Engineer: How can a small helical binder grip a surface where tryptophans and backbone polar groups lie among charges of both signs? The target is a SLAP domain-containing protein from Bacillales.

Target sequence: MQKLQYEPAWDKAISAQDRLLIEQVFQQTKEQDKRISCCLIRTAINHKQQKLIITLIHNRTDQQLKFRNTEISIITETEKITQNFTIDALQIPPFCSMPWTFIFDESIDFQFTEIKQIDIEI

Starting binder, our first parent sequence: NKFEELFDKYADKLKKYAEEGDKKKLKKLIIESDEELDKLIAESEDVDIALVEVILNVLGLYESKVN

Here is the predicted structure of the unmutated complex.
Amino acid sequence: MQKLQYEPAWDKAISAQDRLLIEQVFQQTKEQDKRISCCLIRTAINHKQQKLIITLIHNRTDQQLKFRNTEISIITETEKITQNFTIDALQIPPFCSMPWTFIFDESIDFQFTEIKQIDIEI
Amino acid sequence: NKFEELFDKYADKLKKYAEEGDKKKLKKLIIESDEELDKLIAESEDVDIALVEVILNVLGLYESKVN
Repeated sequence: MQKLQYEPAWDKAISAQDRLLIEQVFQQTKEQDKRISCCLIRTAINHKQQKLIITLIHNRTDQQLKFRNTEISIITETEKITQNFTIDALQIPPFCSMPWTFIFDESIDFQFTEIKQIDIEI
Repeated sequence: NKFEELFDKYADKLKKYAEEGDKKKLKKLIIESDEELDKLIAESEDVDIALVEVILNVLGLYESKVN
């Protein structure tokens, strides 16, 4: 029922290694009770010192998921860090999972170690 | 459009360098493409916002491979 999909340009650009990794995360996480969930795939800091959270987003609802001033929360053992995102390029069809990289502002100071959960506040 | 041209210019090379495991070339290419994107945004009257978001997202994916 749940389908893994890629934004078209993402699909064109993704390496075979990353495709395999994302497919594995999808199979491990596709069936869960939460209607909308966000799974961590990888973290990085880019050359601009922005924190990158590469995720797989599951839309287990019968509605299209859009991101307009949508709060994304990174929950660690000690902190909850939030940033709002508007993503015109990303529209997740019903019962589809799609990867996406959330790019957090460089002013946000949190540690990637010990990320416990990523929440999408719909 | 110029944003599509930019994406097409860099996408195959990013994938190639990532598959070859050449982190030095990949990191250099990420920086070069990001700088060119910034310049194109600054020069353009009509910015393809959705495509810029995707380009930045793809660059982020490759940044994670060089860290």

Analyst: It has to fit against the rings while giving the polar groups partners. Every structure and binding outcome here is predicted rather than measured.

Engineer: Take Lys15→His, Glu53→Ala and Leu61→Ala in the binder. Lys15 touches target Lys12 and Ala13, Glu53 hydrogen-bonds to the target backbone at Asp88 and Ala89, and Leu61 rests on target Trp10.

Analyst: Predicted binding is greatly diminished. Ala61 still meets Trp10, but His15 and Ala53 only graze the target. Lost backbone hydrogen bonds may contribute, though no single mutation can be blamed.

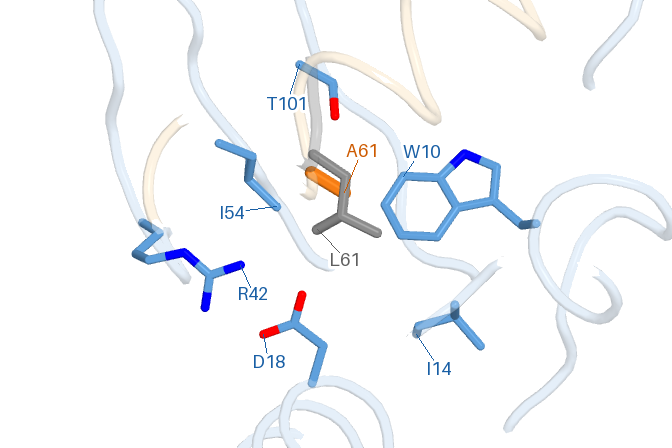
Leu61→Ala near target Trp10 and Arg42, with the old side chain gray, the new one orange and target residues blue. Here and below, any dashes link polar atoms that lie close in one sampled model; the description keeps to bonds found in a majority of the models.

Engineer: What about Phe7→Asn, Ile31→Tyr and Asn57→Glu, one in each helix? Phe7 covers target Ala9 and Ala13, Ile31 meets target His47, and Asn57 hydrogen-bonds to target Trp10 and Thr101.

Analyst: These are predicted to diminish binding sharply, leaving no reliable placement for the binder. Burying a charge beside Trp10 could be costly, but there are no contacts to confirm that.

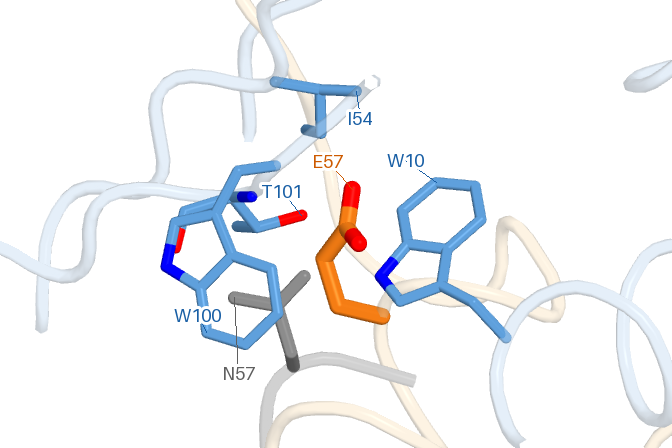
Asn57→Glu overlaid on the parent's pose, near target Trp10, Trp100 and Thr101.

Engineer: And Phe7→Ala, Ala50→Met and Glu53→Lys? Phe7 lies on those two target alanines, while Ala50 and Glu53 in helix 3 meet the target loop at Asp88 and Ala89.

Analyst: Binding is expected to diminish. Met50 still touches the loop, Ala7 has no stable partner, and Lys53 bonds to the backbone of target Thr86 instead. Removing the like charge beside Asp88 apparently cannot make up for the losses.

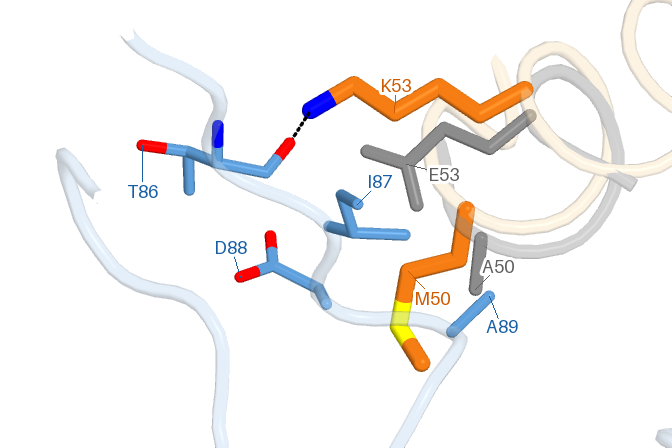
Glu53→Lys and Ala50→Met beside target Thr86, Asp88 and Ala89.

Engineer: Suppose we combine Glu53→Trp, Val54→Leu and Leu61→Ile. Glu53 holds that loop, Val54 touches target Glu7 and Ala9, and Leu61 meets target Trp10.

Analyst: The prediction is much diminished binding. Leu54 adds target Ala89 and Trp100, and Ile61 keeps Trp10, but Trp53 leaves the loop for target Ile103. Extra nonpolar contact seems a poor substitute for the loop's hydrogen bonds.

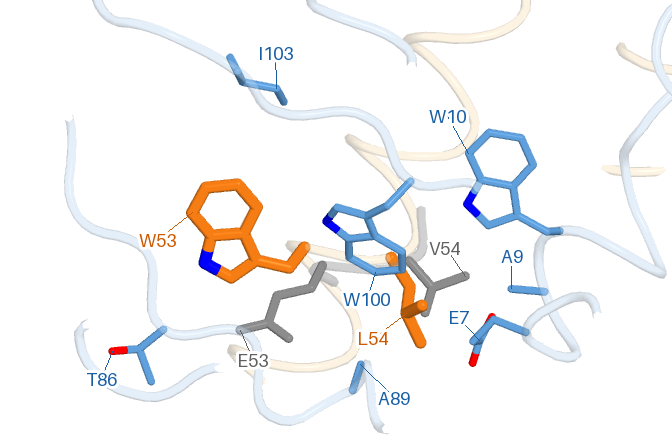
Val54→Leu and Glu53→Trp with target Ala89, Trp100 and Ile103.

Engineer: How does Val54→Leu fare with Asp34→Asn and Leu56→Asp? Val54 sits on target Glu7 and Ala9, Asp34 bonds to target His47 and Lys48, and Leu56 skims target Ile103.

Analyst: Predicted binding is about level. Asn34 stays against His47 without the hydrogen bond or the Lys48 salt bridge, Asp56 remains peripheral, and Leu54 again reaches target Trp100. Leu54 alone therefore seems unlikely to explain the previous loss.

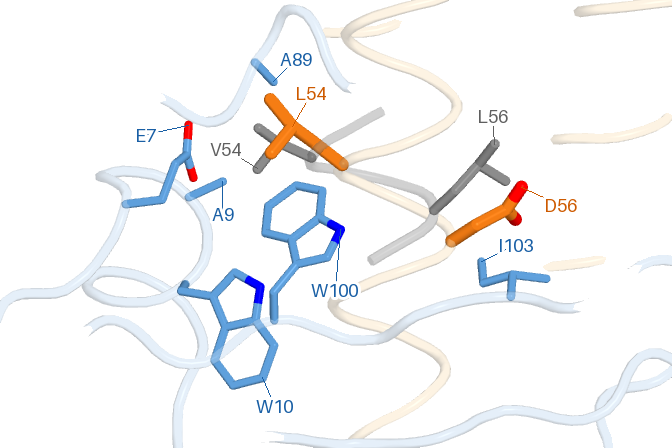
Val54→Leu and Leu56→Asp near target Ala9, Trp100 and Ile103.

Engineer: What does Glu63→Ser do alone? Glu63, late in helix 3, lies against target Asn46 and Leu52 and hydrogen-bonds to target His47.

Analyst: It leaves computed binding essentially unchanged. Ser63 retains only Asn46, suggesting that the glutamate's bonds bring little net benefit, perhaps because water competes for them.

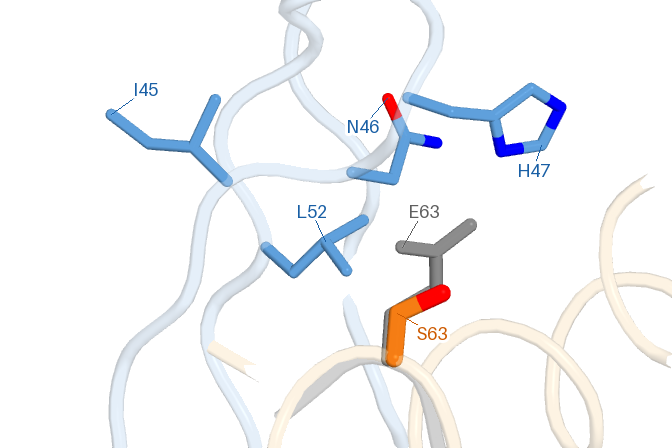
Glu63→Ser beside target Asn46, His47 and Leu52.

Engineer: And Glu53→Tyr alone, replacing the partner of the target backbone at Asp88 and Ala89?

Analyst: That is predicted to diminish binding. Tyr53 merely brushes target Thr86 and Trp100. A carboxylate accepts hydrogen bonds well from backbone amides, which probably outweighs the glutamate's repulsion from Asp88.

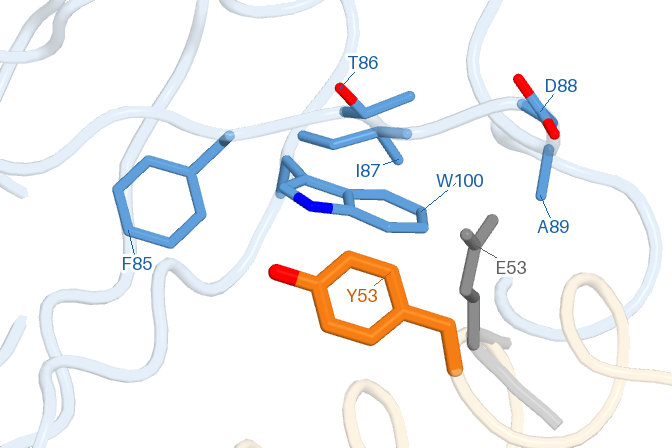
Glu53→Tyr with target Thr86, Asp88, Ala89 and Trp100.

Engineer: What about Asn57→Ser? From the middle of helix 3, Asn57 contacts target Trp10, Trp100 and Thr101.

Analyst: This is predicted to boost binding greatly, and the variant becomes the parent sequence. Ser57 keeps hydrogen bonds to Trp10 and Thr101, while binder Val54 gains Trp100 and binder Glu19 bonds to the backbone of target Ala16. The shorter side chain plausibly lets the helix settle better while still satisfying its polar partners.

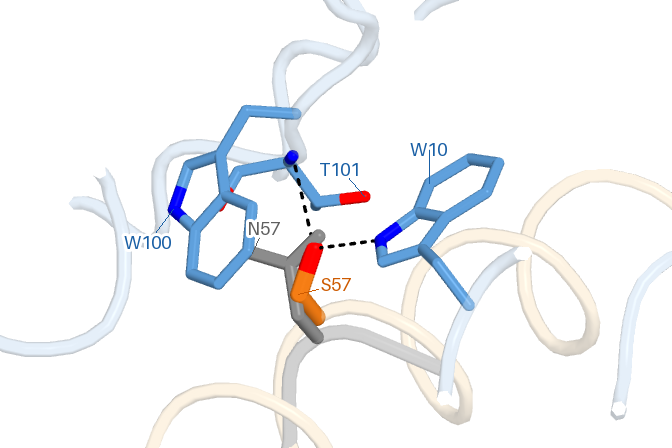
Asn57→Ser among target Trp10, Trp100 and Thr101.

Engineer: From there, consider Asp34→Leu, Ser57→Thr and Tyr62→Val. Asp34 pairs with target His47 and Lys48, Ser57 with target Trp10 and Thr101, and Tyr62 with the backbone of target Ala13.

Analyst: Expected binding is severely diminished, and no dependable complex emerges. Leucine and valine cannot form side-chain hydrogen bonds, and threonine's extra methyl may crowd the site, but these effects cannot be separated.

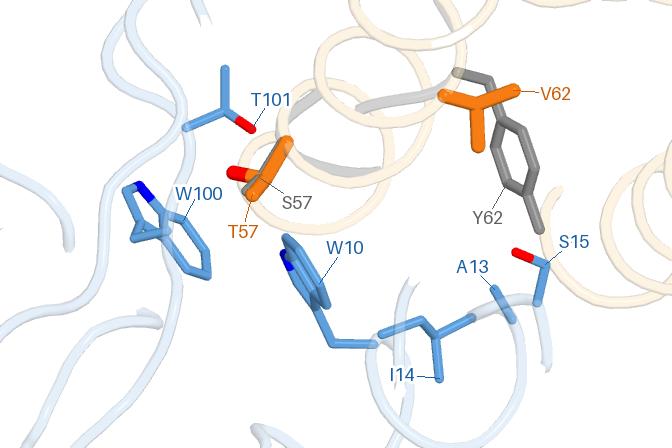
Ser57→Thr and Tyr62→Val overlaid on the parent's pose, near target Trp10, Ala13 and Thr101.

Engineer: How about Glu19→Ile in helix 1, where Glu19 bonds to the backbone of target Ala16?

Analyst: Little changes in predicted binding. Ile19 finds no lasting partner, while binder Tyr62 gains packing against target Ala13. The bond to Ala16 appears dispensable.

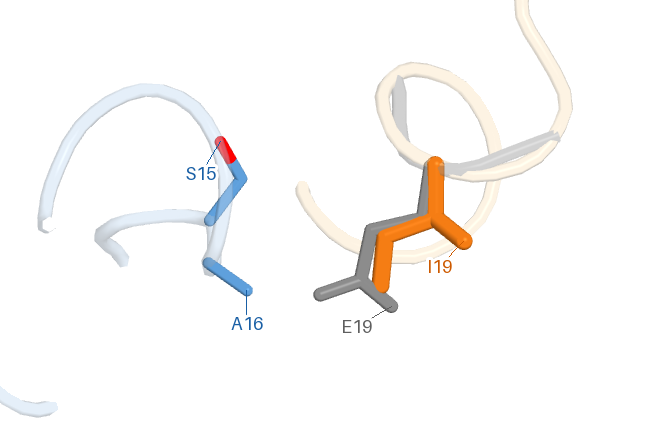
Glu19→Ile beside target Ser15 and Ala16.

Engineer: Near the binder's C-terminus, take Glu63→Asn, Lys65→Asn and Asn67→Ser. Glu63 bonds to target His47, Lys65 pairs with target Asp18 close to target Arg42, and Asn67 bonds to the backbone of target Ile45.

Analyst: Together they boost predicted binding, and all three enter the parent sequence. Asn65 hydrogen-bonds to both Asp18 and Arg42, Asn63 rests on target Asn46 and Leu52, and Ser67 meets target Ala44. A neutral amide may suit adjacent opposite charges, although its share is not isolated.

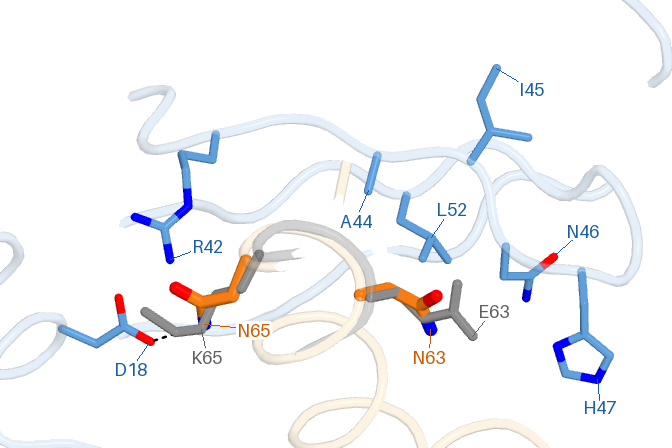
Glu63→Asn and Lys65→Asn with target Asp18, Arg42 and Asn46.

Engineer: What follows from Phe7→Val, Glu19→Leu and Asp34→Gln? On the target, Phe7 covers Ala9 and Ala13, Glu19 contacts Ser15 through Gln17, and Asp34 engages His47 and Lys48.

Analyst: Modelled binding holds roughly steady. Val7 makes only glancing contact, Leu19 disengages, and Gln34 simply leans on His47. New contacts elsewhere, including binder Lys15 with the backbone of target Lys12, may compensate.

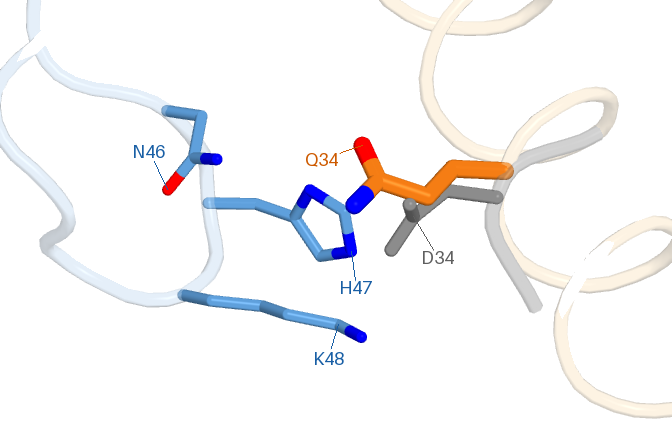
Asp34→Gln beside target His47 and Lys48.

Engineer: And Lys15→Leu, Glu19→His and Ser57→Arg? Lys15 touches target Ala13 and Ile14, Glu19 the target stretch just beyond, and Ser57 the target's Trp10, Trp100 and Thr101.

Analyst: Binding is predicted to diminish greatly, with no trustworthy docked arrangement. Arginine is probably too large for the serine's space, though the other mutations may contribute.

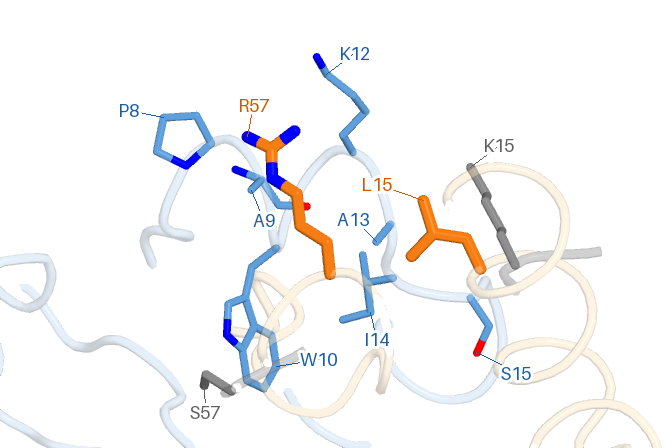
Ser57→Arg and Lys15→Leu overlaid on the parent's pose, near target Trp10, Ala13 and Ile14.

Engineer: Consider Phe7→Tyr, Ser57→Leu and Leu61→Asp. Phe7 meets target Ala9 and Ala13, Ser57 bonds to target Trp10 and Thr101, and Leu61 lies against target Trp10 and Asp18.

Analyst: This set strongly diminishes computed binding, and the binder shifts. Tyr7 touches target Lys12 and Ala13, and Leu57 meets target Trp10 and Ile54 without the serine's hydrogen bonds. Asp61 forms a salt bridge with target Arg42 but sits near the negative Asp18. Disruption around Trp10 is a likely cause.

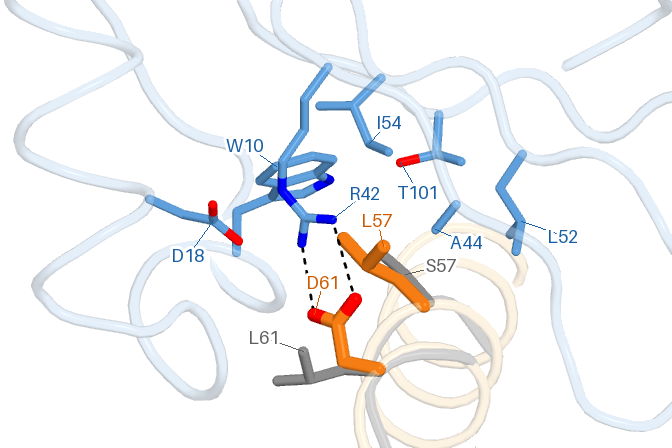
Ser57→Leu and Leu61→Asp near target Trp10, Asp18 and Arg42, with the parent overlaid on the new pose.

Engineer: What about Val54→Ala, Tyr62→His and Asn63→Glu? On the target, Val54 touches Glu7, Ala9 and Trp100, Tyr62 bonds to Ala13, and Asn63 meets Asn46 and Leu52.

Analyst: A boost in binding is predicted, making this the parent sequence. Ala54 keeps only Glu7, His62 preserves the backbone bond to Ala13, and the restored Glu63 bonds to target His47 again. Smaller side chains may ease the fit, but leucine seemed tolerable at 54, so the contacts leave the cause unsettled.

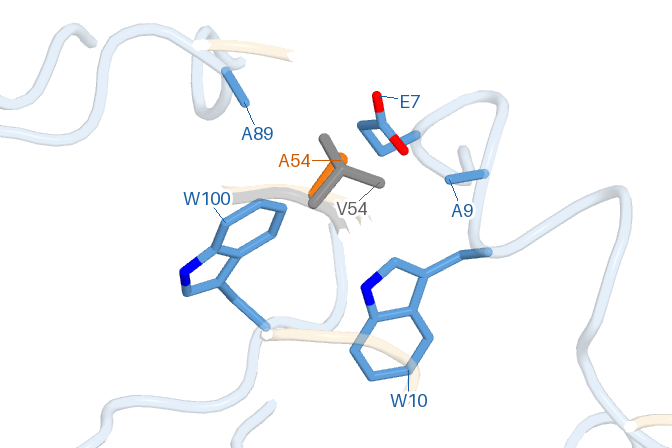
Val54→Ala near target Glu7, Ala9 and Trp100.

Engineer: Take Ile31→Thr, Asn65→Lys and Ser67→Ile. Ile31 rests on target His47, Asn65 links target Asp18 and Arg42, and Ser67 now just skims target Ala44 and Ile45.

Analyst: They diminish predicted binding steeply, and the binder's position becomes uncertain. No contacts are available to explain it. Earlier parents accommodate Lys65, so its charge alone is an unlikely cause.

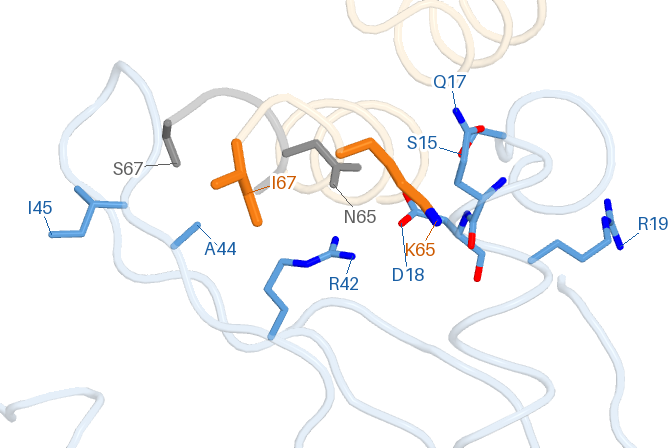
Asn65→Lys and Ser67→Ile overlaid on the parent's pose, near target Asp18, Arg42 and Ile45.

Engineer: How do Asp34→Trp, Ala54→Met and Val58→Trp fare? Asp34 engages target His47 and Lys48, Ala54 touches target Glu7, and Val58 sits on target Trp10.

Analyst: Diminished binding is expected. Trp34 spreads over target Asn46, His47, Leu52 and Ile103 but lacks the salt bridge. Met54 adds target Ala9 and Trp100, while Trp58 trades Trp10 for target Ala13. Binder His62 and Glu63 lose bonds to the target backbone, suggesting that the bulk disturbs helix 3's seating.

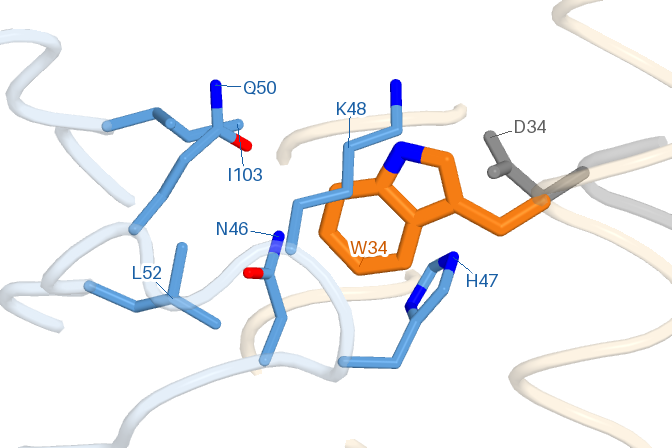
Asp34→Trp among target His47, Lys48, Leu52 and Ile103.

Engineer: And Asn65→Arg alone, where Asn65 hydrogen-bonds to target Asp18 and Arg42?

Analyst: Predicted binding stays about the same. Arg65 forms a salt bridge with Asp18 but lies against the positive Arg42, so attraction and repulsion may cancel.

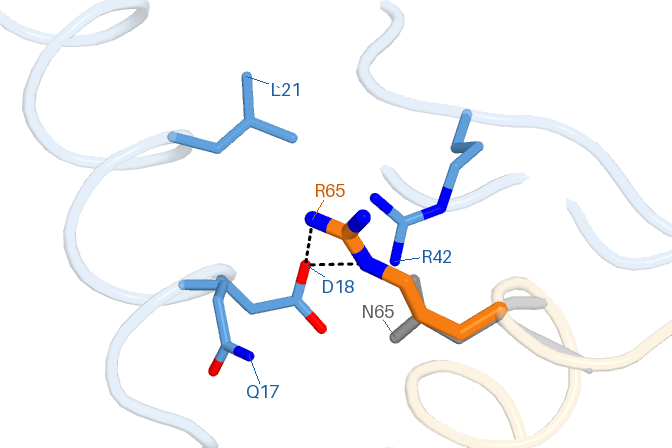
Asn65→Arg beside target Asp18 and Arg42.

Engineer: Which design ranks highest overall?

Analyst: The one carrying Val54→Ala, Asn57→Ser, Tyr62→His, Lys65→Asn and Asn67→Ser. Its interface is modelled with confidence, and it is predicted to bind far better than the start.

Its sequence: NKFEELFDKYADKLKKYAEEGDKKKLKKLIIESDEELDKLIAESEDVDIALVEAILSVLGLHESNVS

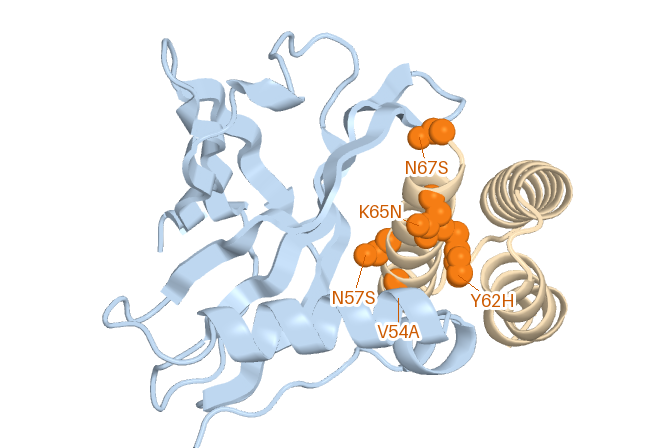
The whole final complex, with the target pale blue, the binder pale orange and side chains that differ from the start as orange spheres.

Engineer: So what does this target want from a binder?

Analyst: The predictions favor an interface carried by helix 3. The clearest preferences are a small hydrogen-bonding serine at binder position 57, facing target Trp10, Trp100 and Thr101, and glutamate at 53 for the target backbone at Asp88 and Ala89.

Less direct evidence favors aliphatic residues at binder positions 58 and 61 against target Trp10, alanine at 54, and a hydrogen-bond donor at 62 for target Ala13. Asparagine and arginine serve similarly at 65, while 19 and 63 tolerate the substitutions made singly.

The predictions argue against giving up Glu53's backbone bonds or enlarging Ser57, although most larger residues at 57 appear only alongside other mutations. They also discourage adding bulky aromatics merely to touch more surface, especially at the cost of hydrogen bonds to the target backbone.